User: The target is the prophage CP4-57 regulatory protein (AlpA) from Vibrionaceae, and the binder is a nanobody.
Target sequence: MFLSSPQSSLLRSAQAASVLGVSKATLYKHIQMGILPASIKMGPGSVAWLESELDAVISARIAGYSESDIKELVSQITAQRKLSFKEAK
Starting binder, the first parent sequence: DVQLVESGGGLVQPGGSLRLSCAASESIFRLGIMAWYRQGPGEQRELVAVITISGKAIYADSVKGRFTISRDNAKNMVYLLMSNLRPEDTAVYYCNRLGEKPWGQGTQVTVSS
Every structure and every verdict on binding here is computed, not measured; the verdicts come from scoring predicted interfaces. How would binding shift if the binder took on G32L + I33P?

Model: Numbers count straight along each chain. Both residues sit in CDR1. Gly32 only grazes the target's Gln80 and Leu83, while Ile33 lies against Gln76, Ile77 and Gln80 and makes a backbone hydrogen bond to Gln80. Binding would probably weaken, by prediction. The model finds no reliable placement for this variant, so its new contacts can't be read. Proline has no backbone N-H to offer, which may disturb this stretch, but the two mutations aren't separated. The parent sequence stays.

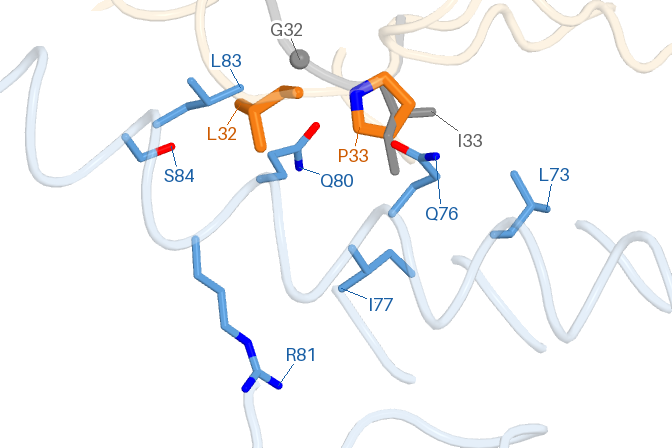
Close-up of G32L + I33P laid onto the parent's pose, old side chains gray, new ones orange and target residues blue, among them Gln76, Ile77 and Gln80. Dashes in these pictures mark polar contacts in a single prediction; only those that persist from model to model count as bonds in the text.

User: Is the T52D + R97Y variant going to bind the target worse?

Model: In the parent sequence, Thr52 in CDR2 rests on the target's Gln76, and Arg97 in CDR3 hydrogen-bonds to Ser84. Yes, worse, according to the prediction. The modelled complex is too uncertain to show what Asp52 or Tyr97 would touch. One possible factor is the loss of arginine's positive charge at 97, though Asp52 could matter as much. Neither mutation is kept.

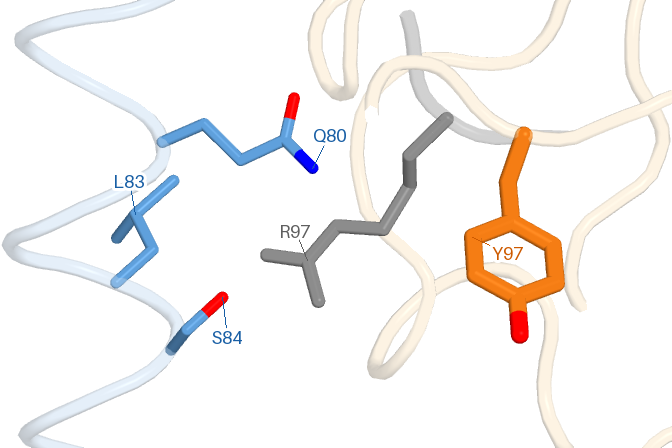
Close-up of R97Y, with the target's Gln80, Leu83 and Ser84.

User: Tell me what G32Q + G99R does to affinity for the target.

Model: Gly32 in CDR1 still only skims Gln80 and Leu83. Gly99, in CDR3, gives a backbone hydrogen bond to the target's Ser52. The variant is predicted to lower affinity. No trustworthy pose emerges, so the fate of that hydrogen bond is unknown. Both mutations put a long side chain where there was none, and crowding is a plausible cause. The parent sequence is unchanged.

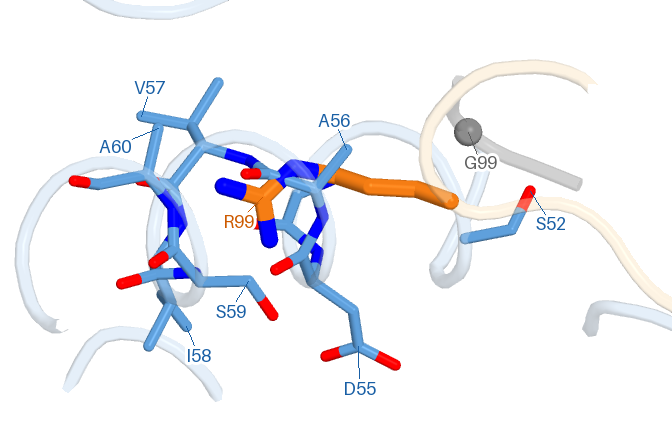
Close-up of G99R laid onto the parent's pose, with target residues including Ser52, Asp55 and Ala56.

User: After S54T + I58R, does binding to the target go down?

Model: Both positions are in CDR2. Ser54 lightly meets the target's Glu72 and Gln76. Ile58 lies against Tyr65 and Asp69, and its backbone hydrogen-bonds to Tyr65. Yes, it is predicted to go down. The model can't place the variant with confidence. Arg58 might have been expected to pair with Asp69, but losing a greasy side chain beside Tyr65 may cost more. S54T could contribute too, and the parent sequence stands.

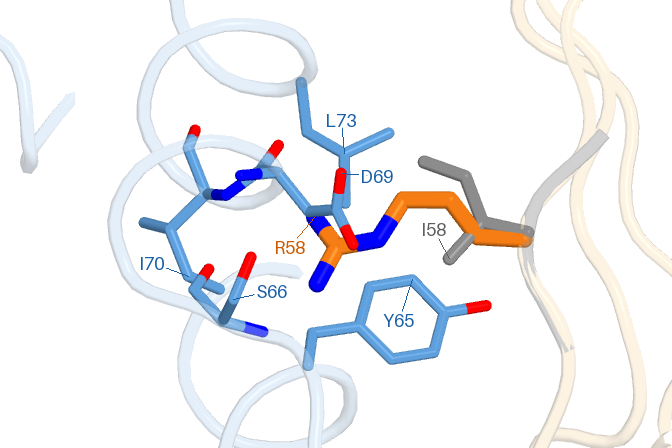
Close-up of I58R laid onto the parent's pose, with the target's Tyr65, Asp69 and Leu73 among the residues drawn.

User: Were the binder to carry K56N + Y59I, how would it fare against the parent sequence?

Model: Lys56 in CDR2 forms a salt bridge with the target's Asp69, and nearby Tyr59 has slight contact with Tyr65. The variant is likely worse than the parent, as modelled. Its pose is unreliable, so there are no new contacts to describe. Asparagine is neutral and cannot replace the salt bridge, which probably hurts, though Y59I is not ruled out. Neither mutation goes forward.

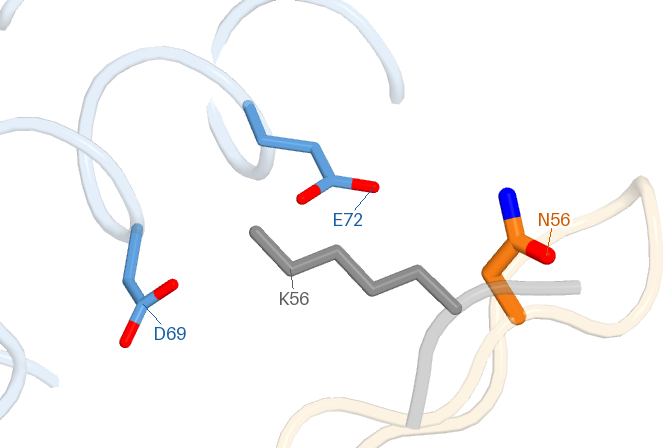
Close-up of K56N, with the target's Asp69 and Glu72.

User: How would binding shift if the binder took on I28N + S54D?

Model: Ile28 in CDR1 has no steady contact with the target, and Ser54 in CDR2 just reaches Glu72 and Gln76. Binding would probably strengthen, the prediction says. Yet neither Asn28 nor Asp54 holds a steady contact. The pose shifts: Ile53 now rests on Gln80, while the backbone hydrogen bonds from Leu98 to Gln80 and from Gly99 to Ser52 disappear. These contacts don't explain the gain. Both mutations are carried forward into a new parent sequence.

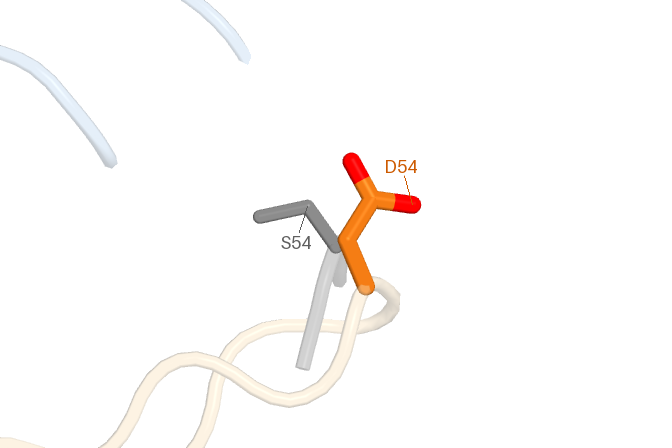
Close-up of S54D, with the old binder laid onto the new pose and no target residue near enough to be drawn.

User: Is the T52Y + L98N variant going to bind the target worse?

Model: Thr52 in CDR2 sits on the target's Gln76. Leu98 in CDR3 nestles against Ala56 and Leu73. Yes, and by a wide margin in the prediction. The variant yields no dependable pose. Polar Asn98 is a poor match for the greasy surroundings that suit leucine, a likely part of the problem, although T52Y came with it. The parent sequence stays as it was.

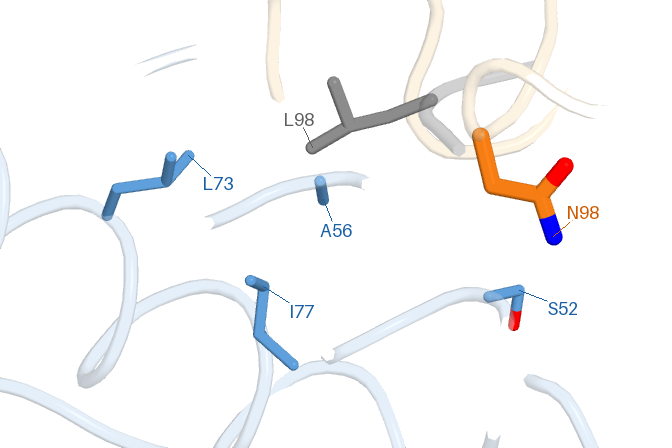
Close-up of L98N laid onto the parent's pose, with the target's Ser52, Ala56, Leu73 and Ile77.

User: Tell me what I53L + Y59L does to affinity for the target.

Model: Both are in CDR2: Ile53 rests on the target's Gln80, and Tyr59 brushes Tyr65. The variant is predicted to raise affinity. Leu53 now lies against Gln76, Ala79, Gln80 and Leu83, with a backbone hydrogen bond to Gln76; Leu59 still just brushes Tyr65. Elsewhere, Asp61 gains a backbone hydrogen bond with Ala63 and contact with Gly64, while Asp54 comes near Glu72, a like charge. The broader greasy contact at 53 probably helps, but Y59L isn't tested alone. Both mutations join the parent sequence.

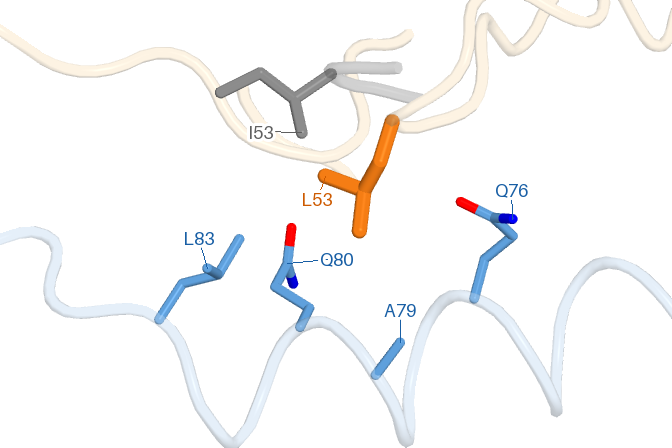
Close-up of I53L, with the target's Gln76, Ala79, Gln80 and Leu83.

User: After I58L + P102E, does binding to the target go down?

Model: Ile58 in CDR2 lies against the target's Tyr65 and Asp69 and makes a backbone hydrogen bond to Tyr65. Pro102 in CDR3 has no steady contact. No, it is predicted to go up instead. Leu58 keeps everything isoleucine had and adds Glu72 and Leu73; Glu102 merely grazes Ser5. The wider contact from Leu58 is the likelier source of the gain, though the pair isn't split. Both mutations enter the parent sequence.

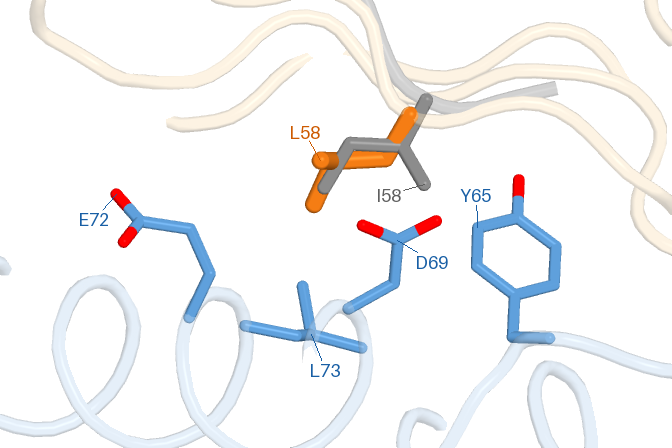
Close-up of I58L, with the target's Tyr65, Asp69, Glu72 and Leu73.

User: Were the binder to carry I33A + K101R, how would it fare against the parent sequence?

Model: Ile33 in CDR1 covers the target's Gln76, Ile77 and Gln80 and has its backbone hydrogen bond to Gln80. Lys101 in CDR3 now forms a salt bridge with Asp55. The variant is likely on par with the parent, by prediction. Ala33 keeps the hydrogen bond but touches only Gln76, whereas Arg101 bridges to both Glu51 and Asp55 and meets Ser52. The pose also shifts, and Leu53 loses Gln76 and Ala79 as packing partners. Gains and losses may roughly cancel. The parent sequence is retained.

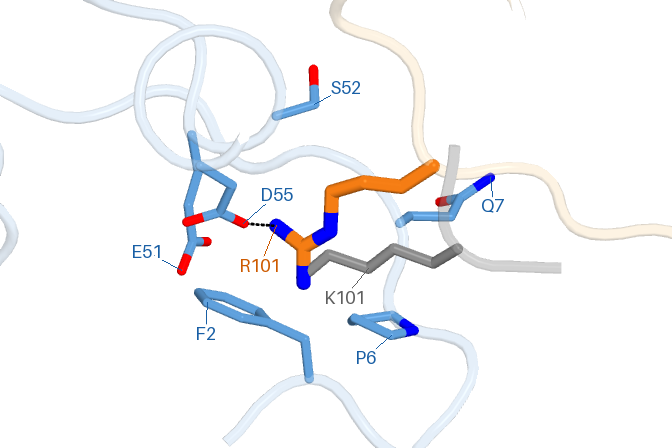
Close-up of K101R, with target residues including Glu51, Ser52 and Asp55.

User: How would binding shift if the binder took on R97K + L98K?

Model: These CDR3 neighbors do different jobs: Arg97 lies along the target's Phe85, and Leu98 fits against Ala56, Leu73 and Ile77. Binding would probably weaken a great deal, the model suggests. No pose is firm enough to show new contacts. A charged lysine among the greasy partners of Leu98 is a likely liability, but R97K may add to it. The parent sequence remains.

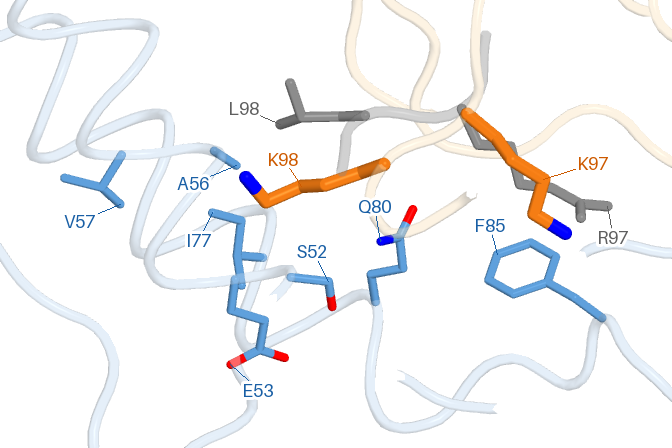
Close-up of R97K + L98K laid onto the parent's pose, with target residues including Ala56, Ile77 and Phe85.

User: Is the R30G + L53E variant going to bind the target worse?

Model: Arg30 in CDR1 rests on the target's Phe85. Leu53 in CDR2 spans Gln76, Ala79, Gln80 and Leu83, with its backbone hydrogen bond to Gln76. Yes, much worse, in the prediction. Gly30 touches nothing steadily, Glu53 has only a faint contact with Leu83, and Arg97 loses Phe85 as well. A negative charge probably suits the greasy Ala79 and Leu83 badly, but R30G clouds the blame. Neither mutation is adopted.

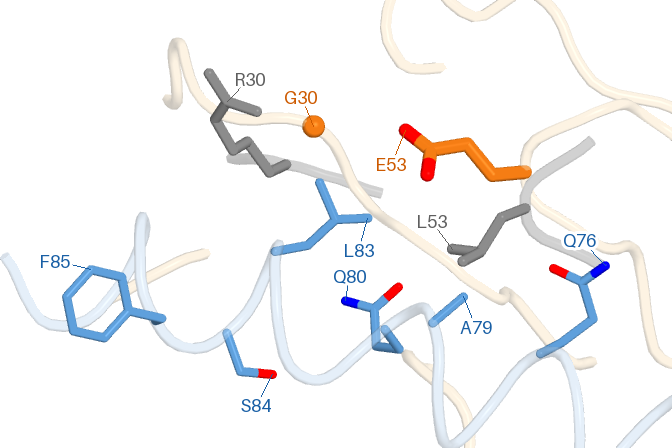
Close-up of R30G + L53E, with target residues including Gln76, Leu83 and Phe85.

User: Tell me what I33G + L58R does to affinity for the target.

Model: Ile33 contacts the target's Gln76, Ile77 and Gln80, besides its backbone hydrogen bond to Gln80. Leu58 covers Tyr65, Asp69, Glu72 and Leu73, and its backbone bonds to Tyr65. The variant is predicted to lower affinity sharply. The complex can't be modelled confidently. Both mutations remove a greasy side chain from the interface, which is probably costly, even with acidic residues near Arg58. The parent sequence holds.

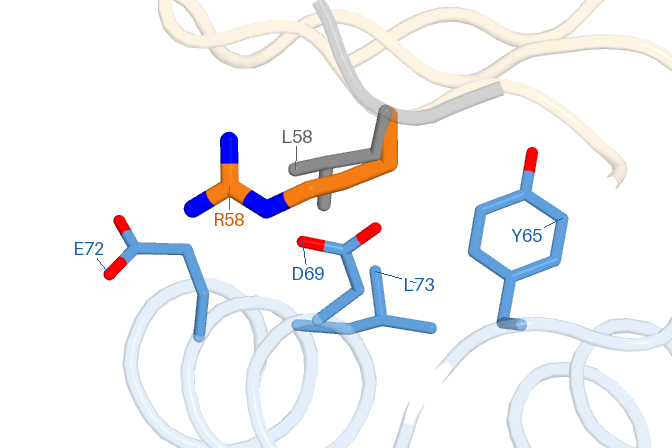
Close-up of L58R laid onto the parent's pose, with the target's Tyr65, Asp69, Glu72 and Leu73.

User: After L53W + D54E, does binding to the target go down?

Model: Leu53 has its contacts with the target's Gln76, Ala79, Gln80 and Leu83, and Asp54 sits near the like-charged Glu72. Yes, it is predicted to go down, and by a lot. The pose shifts, Trp53 makes no steady contact, and Glu54 scarcely meets Gln76. Arg30 and Arg97 both lose Phe85. Tryptophan may simply be too bulky for leucine's place, though D54E changes alongside it. The parent sequence is kept.

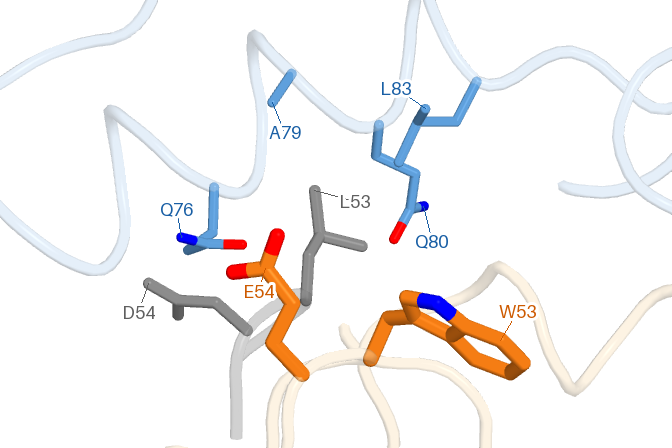
Close-up of L53W + D54E, with the target's Gln76, Ala79, Gln80 and Leu83.

User: Were the binder to carry I33N + L59Y, how would it fare against the parent sequence?

Model: Ile33 lies on the target's Gln76, Ile77 and Gln80 and holds the backbone hydrogen bond to Gln80. Leu59 only brushes Tyr65. The variant is likely far worse than the parent, as computed. Its placement is too uncertain to read. Polar Asn33 is a weaker partner for Ile77 than isoleucine, a plausible cause, but restoring Tyr59 may also count. Neither mutation is taken up.

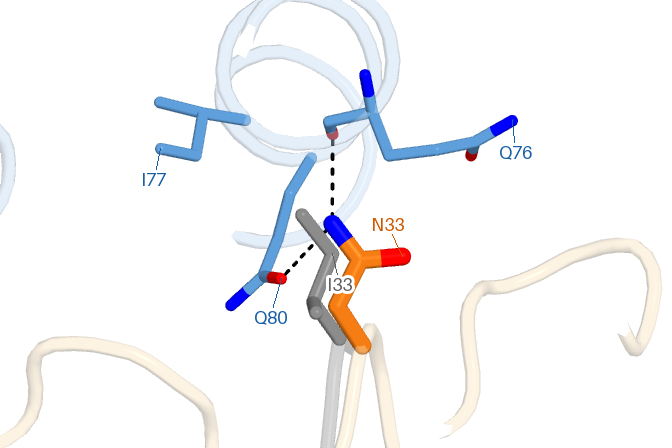
Close-up of I33N, with the target's Gln76, Ile77 and Gln80.

User: How would binding shift if the binder took on F29M + L53Y?

Model: Phe29 in CDR1 has no steady target contact; Leu53 has its full set with Gln76, Ala79, Gln80 and Leu83. Binding would probably weaken strongly, by prediction. In a shifted pose, neither Met29 nor Tyr53 touches the target steadily, and Asp54 is no longer near Glu72. Tyrosine's larger, more polar side chain may not suit leucine's site, though F29M isn't excluded. The parent sequence stays.

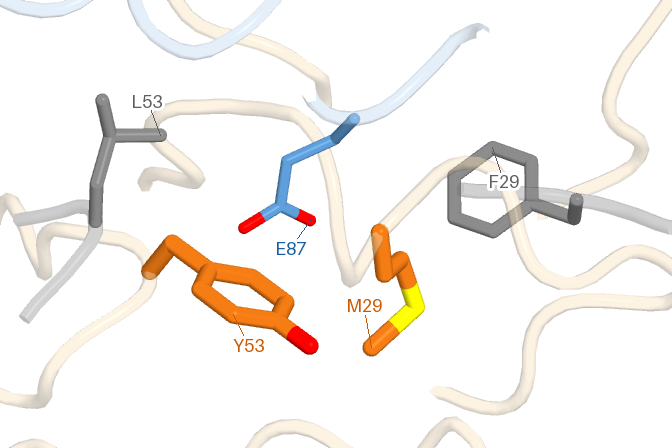
Close-up of F29M + L53Y, with the old binder laid onto the new pose and the target's Glu87 drawn.

User: Is the E26R + L58I variant going to bind the target worse?

Model: Glu26 in CDR1 lightly meets the target's Lys89, an opposite charge. Leu58 covers Tyr65, Asp69, Glu72 and Leu73 and has its backbone hydrogen bond to Tyr65. Yes, worse, the prediction says. Ile58 keeps that bond, Tyr65 and Asp69, but loses Glu72 and Leu73. Arg26 has no steady contact, and with the pose shifted, Arg30 loses Phe85. The narrower contact at 58 probably matters, but E26R shares the change. The parent sequence is not replaced.

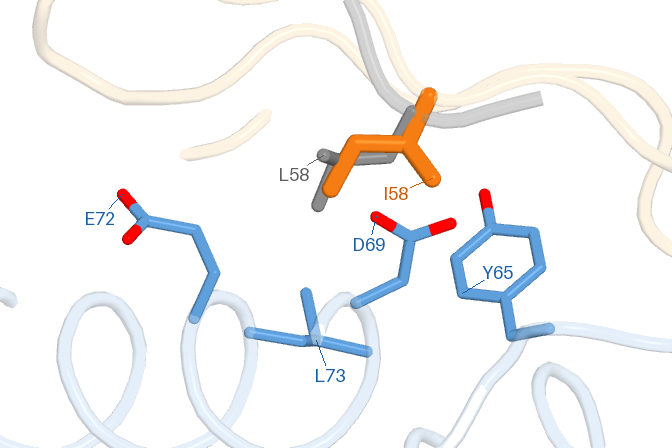
Close-up of L58I, with the target's Tyr65, Asp69, Glu72 and Leu73.

User: Which sequence is the overall best, and what does this target want from a binder?

Model: The best is the parent sequence that carries I28N, S54D, I53L, Y59L, I58L and P102E, predicted to bind far better than the start.
Final binder sequence: DVQLVESGGGLVQPGGSLRLSCAASESNFRLGIMAWYRQGPGEQRELVAVITLDGKALLADSVKGRFTISRDNAKNMVYLLMSNLRPEDTAVYYCNRLGEKEWGQGTQVTVSS

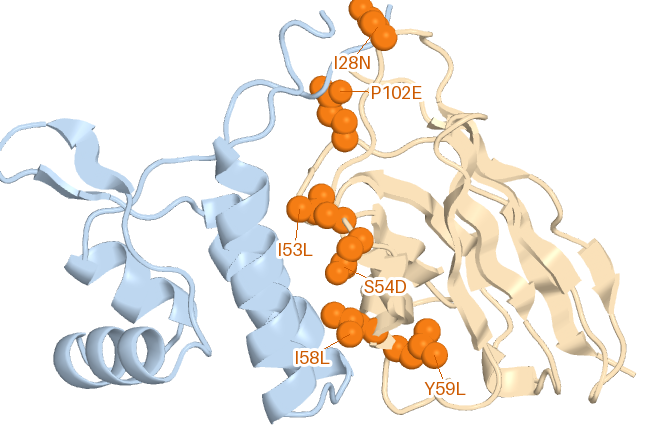
The whole final complex, target pale blue and binder pale orange, with the side chains that differ from the start as orange spheres.

The predictions favor a greasy core with charges around it. Leucine looks best at 53 and 58. At 53, glutamate, tryptophan and tyrosine all do much worse; at 58, arginine fails twice and isoleucine reaches less of the target. Position 98 also favors leucine, against Ala56, Leu73 and Ile77; asparagine and lysine there both come with large losses. Isoleucine suits 33: proline, glycine and asparagine accompany losses, while alanine holds level only alongside K101R.

Around that core, a positive charge at 101 suits Asp55, and in the final model Lys64 pairs with Asp69. Keeping Lys56 and Arg97 also looks wise, as does leaving glycine at 32 and 99. Asp54 is a puzzle: it arrives with a gain, yet ends up near Glu72.

What to avoid, then, is polar or charged side chains in the core, and bulky aromatics at 53. Because every variant pairs two mutations, each of these lessons is a lead to test singly, not a settled rule.